# Redesigning a minibinder against a Streptococcus catagoni protein

The target was a thioredoxin domain-containing protein from Streptococcus catagoni, or possibly one domain of it.

Target sequence: MKEVSLFDINKMMTQKKTFYLYTGRSTCPHCRRFLPKLLKASKKSKRTVFYLNSQHTKSDKPLQIFRQHYKINTVPNLSFFKAGQSLQSLKKGSKASKQDIYFFLKSLQN

Starting binder sequence: SRAEELLDKLNPMQLEYLKAYIRVNGSVDGMSDADFVKLLRRIIEQTEEMARDIASFDAEDDD

Predicted starting complex, target first:
């Protein structure tokens, strides 16, 4: 899973790319439970998922603004972006099964 | 109609896939019956692949 900066994300949005974005941090217990399921689902679905590290949100104003704008209020968050807009985020947060995550990844980019 | 017959046969997962399609691509209301049949057949085919993948998850988890 490739880590991306806000610069990378803005570039993808300017290029009108369709992509999945995971927002989380390694110090979050819910994220630690979620990430293994996400990795298995990403591999099985053959979908690339980009990673936005949320560790420094409190000291990173652009990251705060990005998360607020796209309604990434809590982590873990998995979102689908198309044409510069967040069209859907995964329900259930860390309670999602790997099958729920697989369906999310497979059904939206069709 | 043929589209209605296929639509009536969709299982819950296939219906959720159709909803996801509409969310991403917009309404299907202007779609011809022939084009809607093609869409429903594609959905059925894709969801059959997904069901196989999901079954494979369960096998991998038994390790």
């Amino acid at each position: 899973m490739k880590e991306v900066s806000l610069f990378d994300i803005n570039k993808m949005m300017t290029q009108k790319k369709t992509f999945y974005l995971y927002t989380g941090r390694s110090t979050c217990p819910h994220c630690r439970r979620f990430l293994p399921k996400l990795l298995k689902a990403s591999k099985k679905s053959k979908r690339t998922v980009f990673y936005l590290n949320s560790q420094h949100t409190k000291s990173d104003k652009p990251l705060q603004i990005f998360r607020q704008h796209y309604k990434i209020n809590t982590v873990p968050n998995l979102s689908f972006f198309k044409a510069g807009q967040s069209l859907q985020s995964l329900k259930k947060g860390s309670k999602a099964s790997k099958q729920d995550i697989y369906f999310f990844l497979k059904s939206l980019q069709n | 109609s043929r589209a209605e017959e296929l639509l009536d046969k969709l299982n819950p997962m296939q219906l959720e896939y159709l909803k996801a399609y509409i969310r991403v691509n917009g309404s299907v209301d202007g779609m011809s019956d022939a084009d809607f049949v093609k869409l429903l057949r594609r959905i059925i085919e894709q969801t059959e692949e997904m069901a196989r993948d999901i079954a494979s998850f369960d096998a991998e988890d038994d390790d």

All structures and effects on binding described here were computed, and none was tested by experiment.

Trial 1. The substitutions D58H and E60M were made in helix 3 of the starting binder, the first parent. D58 had only grazed target Q99, whereas E60 had formed a salt bridge with target K44. The predicted outcome for engagement of the target was a loss, and the parent was kept. H58 remained at the edge of Q99, and M60 scarcely reached K44. Losing the charge pair was the likeliest cause, although the two substitutions were not separated.

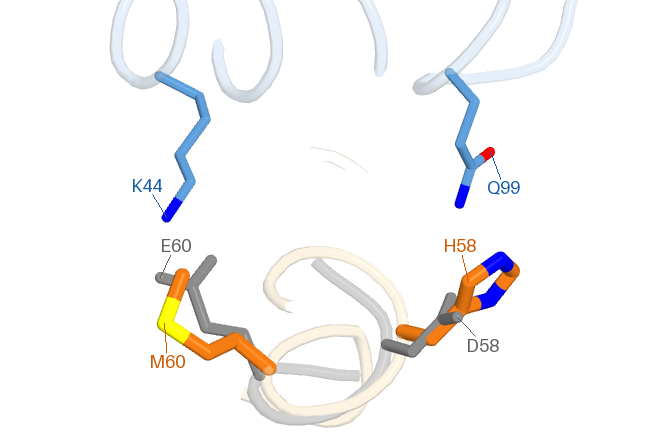
E60M and D58H beside target K44 and Q99, with old side chains in gray, new ones in orange and target residues in blue. Only one of the repeated predictions is pictured each time, with dashes for its possible hydrogen bonds; the text follows the consensus of the predictions, so the two can differ.

Trial 2. Y21F in helix 2 was combined with D53R and E60R in helix 3. Y21 had brushed target N110, D53 had rested against target K44 and Y102 with a hydrogen bond to the tyrosine, and E60 had paired with K44. Relative to the parent, the set greatly weakened the predicted association and was discarded. The variant could not be placed reliably on the target. Two arginines replacing acids beside a lysine had probably turned attraction into repulsion.

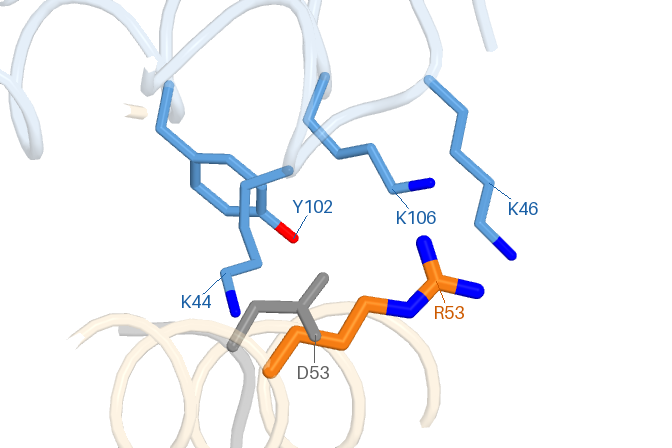
D53R, laid onto the parent's pose, among target K44, K46, Y102 and K106.

Trial 3. R23F, V24Y and E60Y introduced three aromatic rings. In helix 2, R23 had hydrogen-bonded to target Q88, and V24 had nestled against target F80, K82 and L108; E60 was the partner of target K44. The combination was computed to be highly unfavorable, and the parent stood. No dependable binding arrangement emerged. Tyrosine may have been too large for the valine's site, but the removal of two polar interactions could also have contributed.

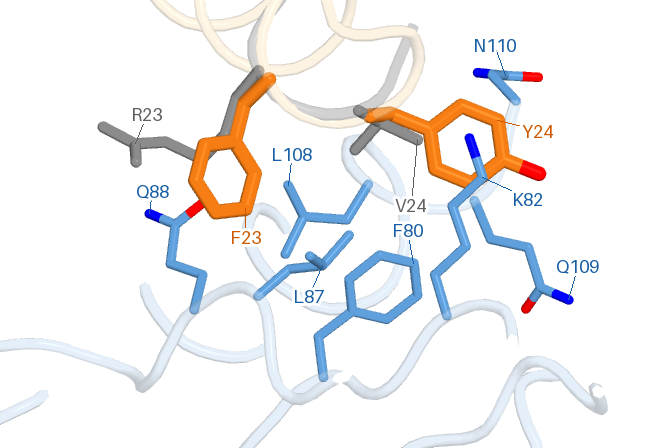
V24Y and R23F with nearby target residues, including F80, K82, Q88 and L108.

Trial 4. E16A was made in helix 2, V28P in a loop and F57L in helix 3. E16 had lain against target F103, V28 had made no lasting contact, and F57 had spread across target K40, A41, K44, K98, Q99 and Y102. In the models these substitutions seemed to help binding, and all three passed into the new parent. A16 still met F103, and P28 had no regular partner. L57 touched fewer residues, namely K44, K98 and Y102, but added a backbone hydrogen bond to K98. Leucine may have let the helix settle better, alanine removed a charge from beside an aromatic ring, and proline may have stiffened the loop. None could be credited alone.

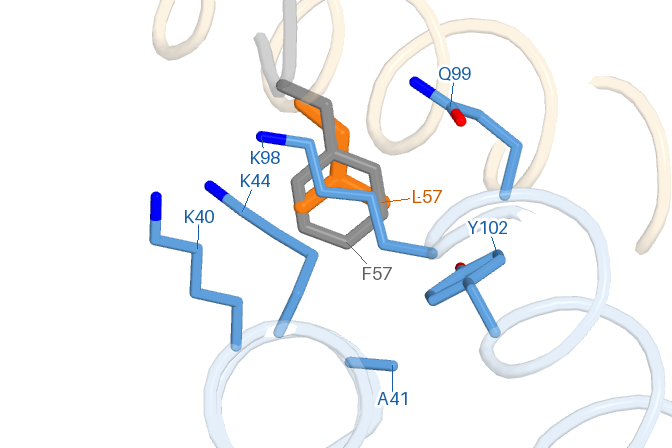
F57L among target K40, A41, K44, K98, Q99 and Y102.

Trial 5. A16V and D61E each enlarged a side chain. A16 had contacted target F103, and D61, in the loop after helix 3, had formed a salt bridge with target K98. In the modeled complex the variant bound less favorably than the parent, so it was dropped. V16 kept the F103 contact, E61 kept the bridge while also leaning on K98, and binder V24 gained a backbone hydrogen bond to target K82. These contacts did not explain the decline.

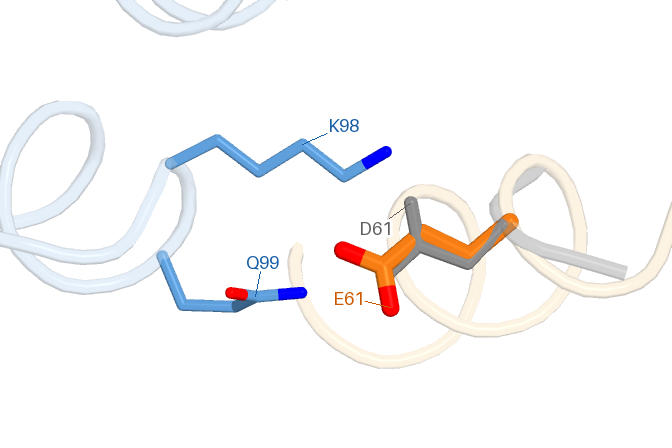
D61E beside target K98 and Q99.

Trial 6. E49W and D58H were placed in helix 3. E49 had skimmed target Y102 and K106, and in this parent D58 had hydrogen-bonded to target Q99. The result for predicted engagement was a loss, and neither substitution was kept. W49 found no stable contact, while H58 bonded to Q99 and lay against it. Binder V24 again gained its backbone bond to target K82, but binder L57 lost its packing against target K98. That loss, or the removal of two acids near a lysine-rich surface, may have outweighed the gains.

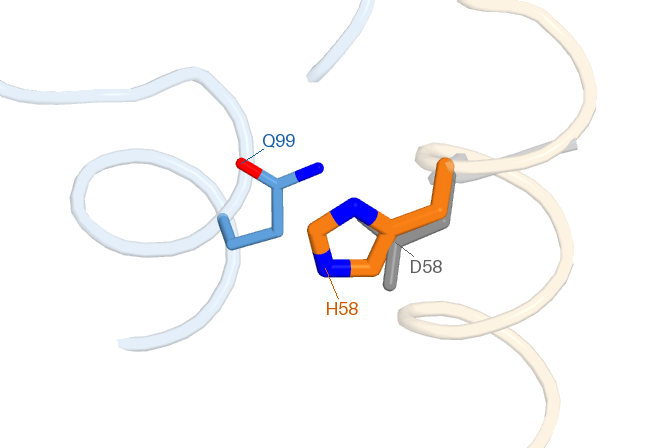
D58H beside target Q99.

Trial 7. R23P and N25S both lay in helix 2. R23 had hydrogen-bonded to target Q88 and the backbone of target L87, while N25 had only fringed target K82 and N110. Compared with the parent, the pair sharply weakened the modeled association and was rejected. The binder's position became uncertain. Proline lacks the amide hydrogen that a helix needs, so distortion next to binder V24 was a plausible cause.

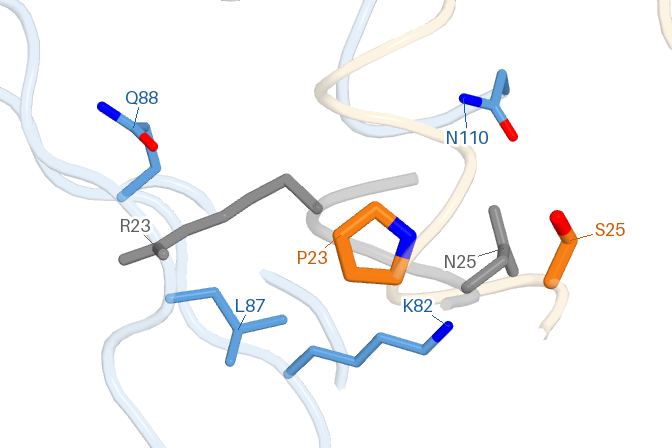
R23P and N25S, laid onto the parent's pose, near target K82, L87, Q88 and N110.

Trial 8. D53N, E60A and D61T neutralized three acids. D53 had contacted target K44 and bonded to target Y102, E60 now lay only loosely near target K40, K44 and K98, and D61 had paired with K98. The prediction was strongly unfavorable, and the parent was retained. No trustworthy complex was obtained. Because asparagine nearly preserves the shape of aspartate and the other replacements added little or no bulk, lost charge seemed a likelier cause than crowding.

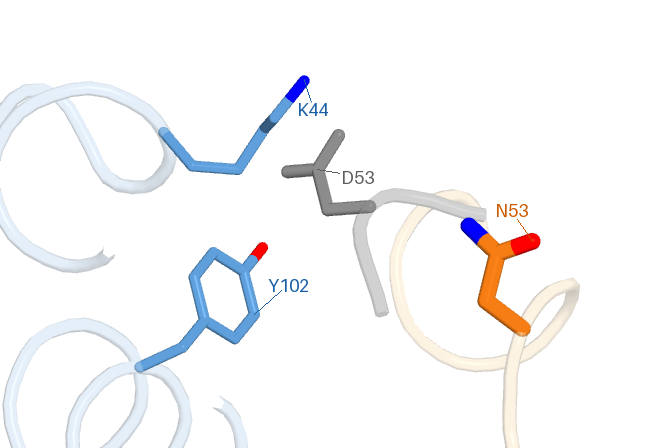
D53N, superimposed on the parent's pose, beside target K44 and Y102.

Trial 9. M50R, D58K and E60N were introduced along helix 3. M50 had pressed against target Y102, F103 and K106, D58 had bonded to target Q99, and E60 had lightly touched three target lysines. The set appeared to hurt predicted binding severely and was abandoned. The model gave no clear placement for the binder. Arginine probably suited the aromatic patch beside K106 poorly, and all three substitutions made the binder more positive opposite a positive surface.

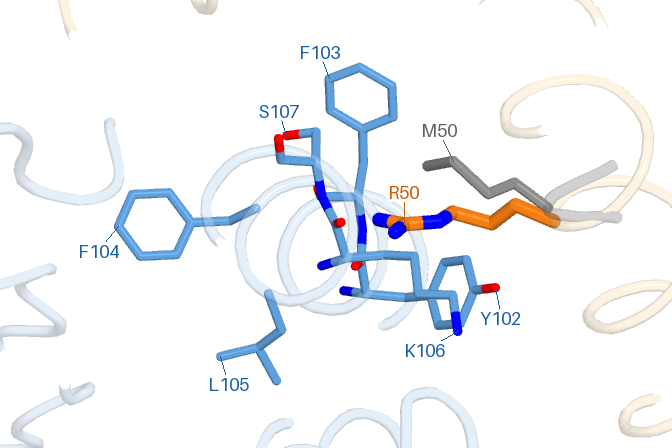
M50R, laid onto the parent's pose, beside target residues Y102 through S107.

Trial 10. R23K, P28T and E60D left every charge intact. R23 had bonded to target L87 and Q88, P28 had lacked a steady partner, and E60 had hovered near target K40, K44 and K98. In the modeled complex the variant bound about as favorably as the parent, which stayed in place. K23 only brushed L87 and Q88, T28 made no lasting contact, and D60 just reached K40. Binder V24 gained a backbone bond to target K82, and binder L57 gained contact with K40. The arginine's hydrogen bonds thus seemed either dispensable or offset by these gains.

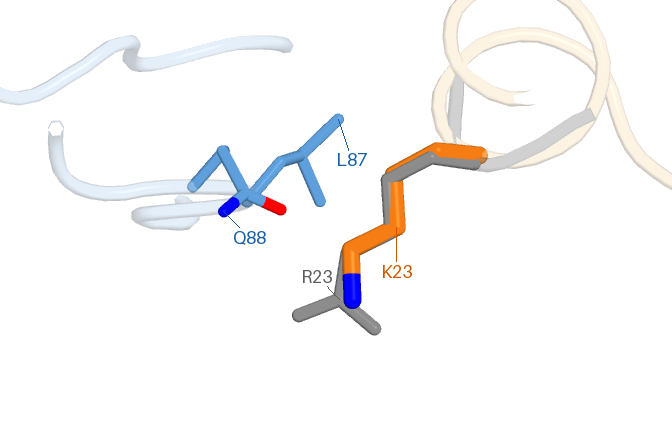
R23K beside target L87 and Q88.

Trial 11. A16F, A20F and R23P were combined in helix 2. The alanines had sat against target F103 and S107, respectively, and R23 had bonded to target L87 and Q88. The computed outcome for engagement was a large loss, leaving the parent unchanged. No reliable binding mode was found. The rings may have held the helix away from the target, although the proline, shared with trial 7, might have been sufficient by itself.

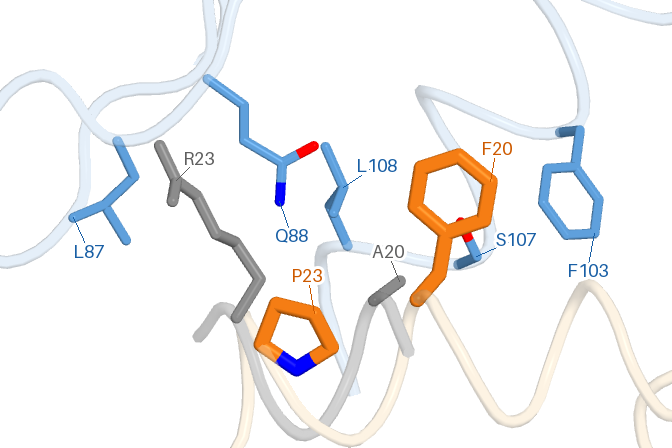
A20F and R23P with target L87, Q88, F103, S107 and L108.

Trial 12. Y21W in helix 2 was paired with I54M in helix 3. Y21 had made glancing contact with target N110, and I54 had rested on target Q99 and Y102. Relative to the parent, the pair strengthened the predicted association, and the variant became the new parent. W21 still only grazed N110, whereas M54 kept both contacts and added a backbone hydrogen bond to Q99. Flexible, unbranched methionine may have fitted more closely than isoleucine, but a contribution from tryptophan could not be excluded.

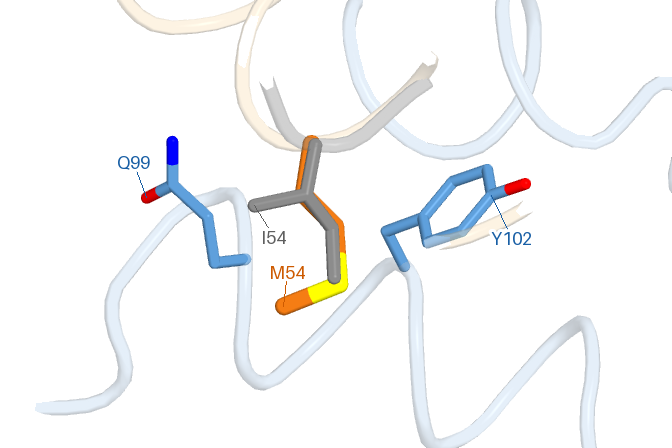
I54M beside target Q99 and Y102.

Trial 13. S56D and D58N shifted a negative charge along helix 3. S56 had hydrogen-bonded to target K44, and D58 to target Q99. Essentially no effect on binding was predicted, and the parent was kept. D56 formed a salt bridge with K44, but N58 scarcely met Q99, and binder M54 lost its backbone bond to that glutamine. A gain at one site may have balanced the losses at the other.

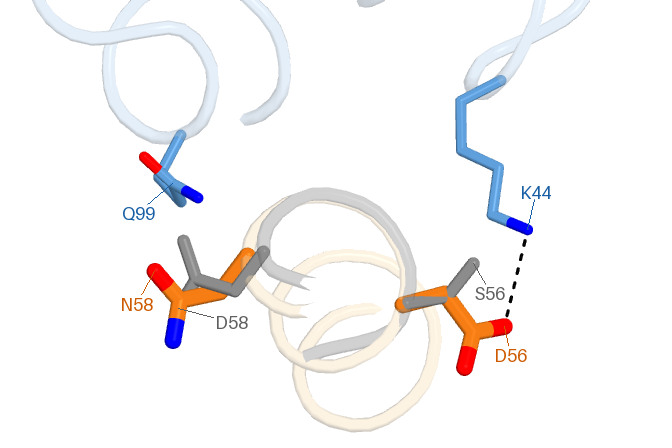
S56D and D58N beside target K44 and Q99.

Trial 14. Y17E in helix 2 was joined by D53Q in helix 3. Y17 had lain across target F103 and S107, and D53 had contacted target K44 and bonded to target Y102. By prediction the pair seemed very harmful to binding, and it was set aside. The binder had no well-defined position on the target. Either substitution could have been responsible, although every variant lacking D53 had now behaved this way, which pointed toward the aspartate.

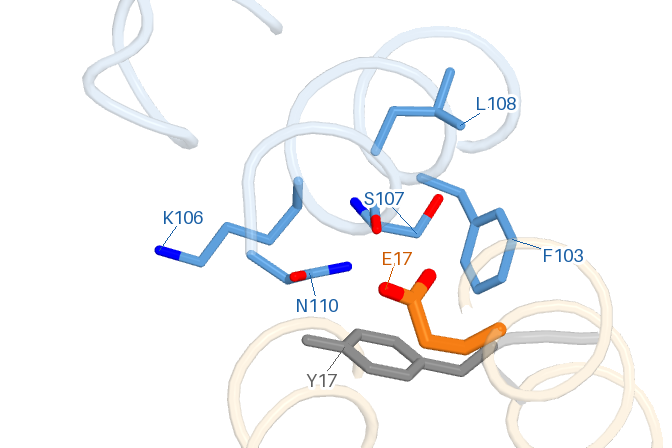
Y17E, superimposed on the parent's pose, near target F103, K106, S107, L108 and N110.

Trial 15. M50R and M54L in helix 3 were combined with D62G in the tail. M50 had contacted target Y102, F103 and K106, M54 had engaged target Q99 and Y102, and D62 had brushed target K40. In the calculations the variant bound far less favorably than the parent and was not adopted. Its placement was too uncertain to assign contacts. The shared substitution with trial 9 suggested that position 50 tolerated arginine poorly, though neither trial isolated it.

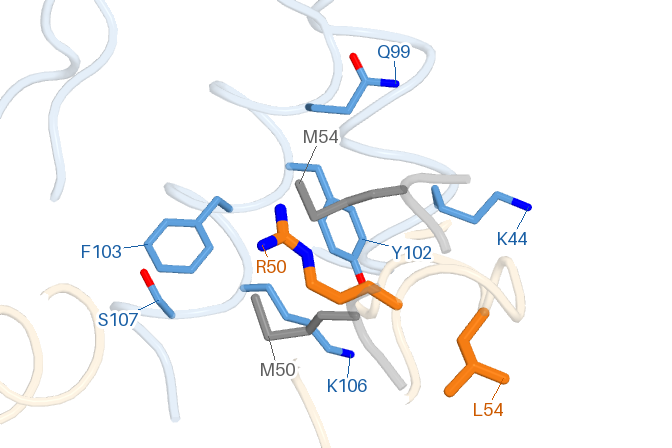
M50R and M54L, laid onto the parent's pose, among target K44, Q99, Y102, F103, K106 and S107.

Trial 16. Y17D and R23L in helix 2 were accompanied by D63E at the binder's end. Y17 had touched target F103 and S107, R23 had bonded to the backbone of target L87, and D63 had no steady partner. The predicted engagement was about unchanged, so the parent remained. D17 still met F103, L23 lay against target Q88, and E63 stayed unengaged. Binder Q46 gained contact with target N110, and binder E49 formed a salt bridge with target K106, perhaps in compensation. Tolerance of an acid at position 17 further implicated D53Q in trial 14.

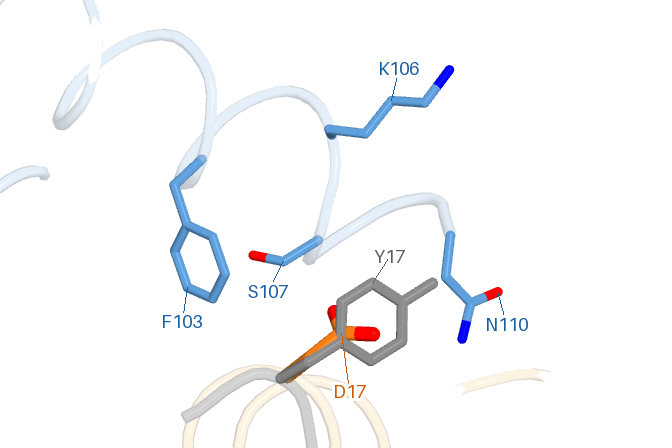
Y17D near target F103, K106, S107 and N110.

Trial 17. W21A and D58S shortened two side chains. W21 had only skimmed target N110, and D58 had hydrogen-bonded to target Q99. Relative to the parent, the pair greatly weakened the computed association and was discarded. A21 still grazed N110 and S58 still bonded to Q99, while binder R23 lost its bond to the backbone of target L87. Such small differences did not explain so large a decline. Tryptophan may have supported the binder's own fold, or the lost negative charge may have mattered.

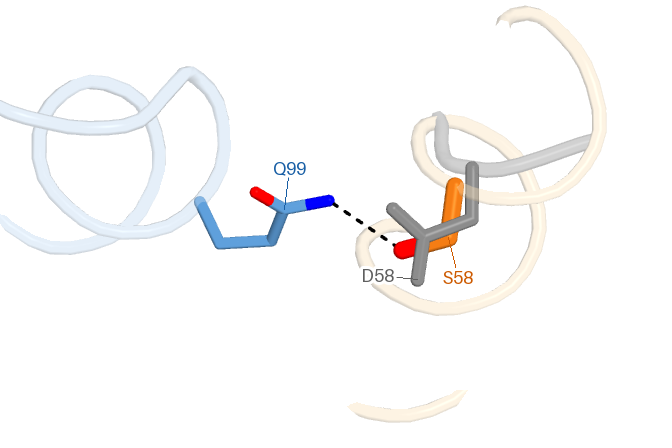
D58S beside target Q99.

The best design overall came from trial 12 and carried E16A, Y21W, V28P, I54M and F57L. It was predicted to bind far better than the starting binder, and its interface was modeled with confidence.

Final binder sequence: SRAEELLDKLNPMQLAYLKAWIRVNGSPDGMSDADFVKLLRRIIEQTEEMARDMASLDAEDDD

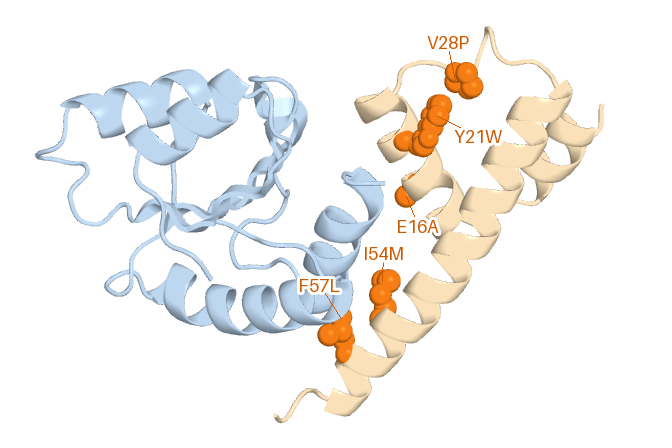
The whole final complex, with the target in pale blue, the binder in pale orange and side chains that differ from the start as orange spheres.

The predictions favored a binder that covered target Y102 and F103 with largely nonpolar side chains from two helices. Helix 3 supplied M50, M54 and L57, all medium-sized and nonaromatic. Helix 2 placed M13, A16 and Y17 on F103, A20 on target S107, and V24 against target K82 and L108. Small residues were preferred at binder positions 16, 20 and 24, and a large aromatic at 21 despite its minimal contact. Positions 17 and 23 were more permissive, accepting aspartate at the former and lysine or leucine at the latter.

Around this center, the models favored acidic and polar groups facing the target's lysines. Binder D53, against target K44 and Y102, appeared especially important, since neither amide served in its place. Binder S56 and E60 engaged target K44, D61 paired with target K98, and D58 bonded to target Q99. Because every trial combined substitutions, these preferences remained inferences. The predictions argued against replacing D53, reducing the negative charge of helix 3 and its tail, placing arginine at position 50, crowding the small residues of helix 2, or interrupting that helix with proline at position 23.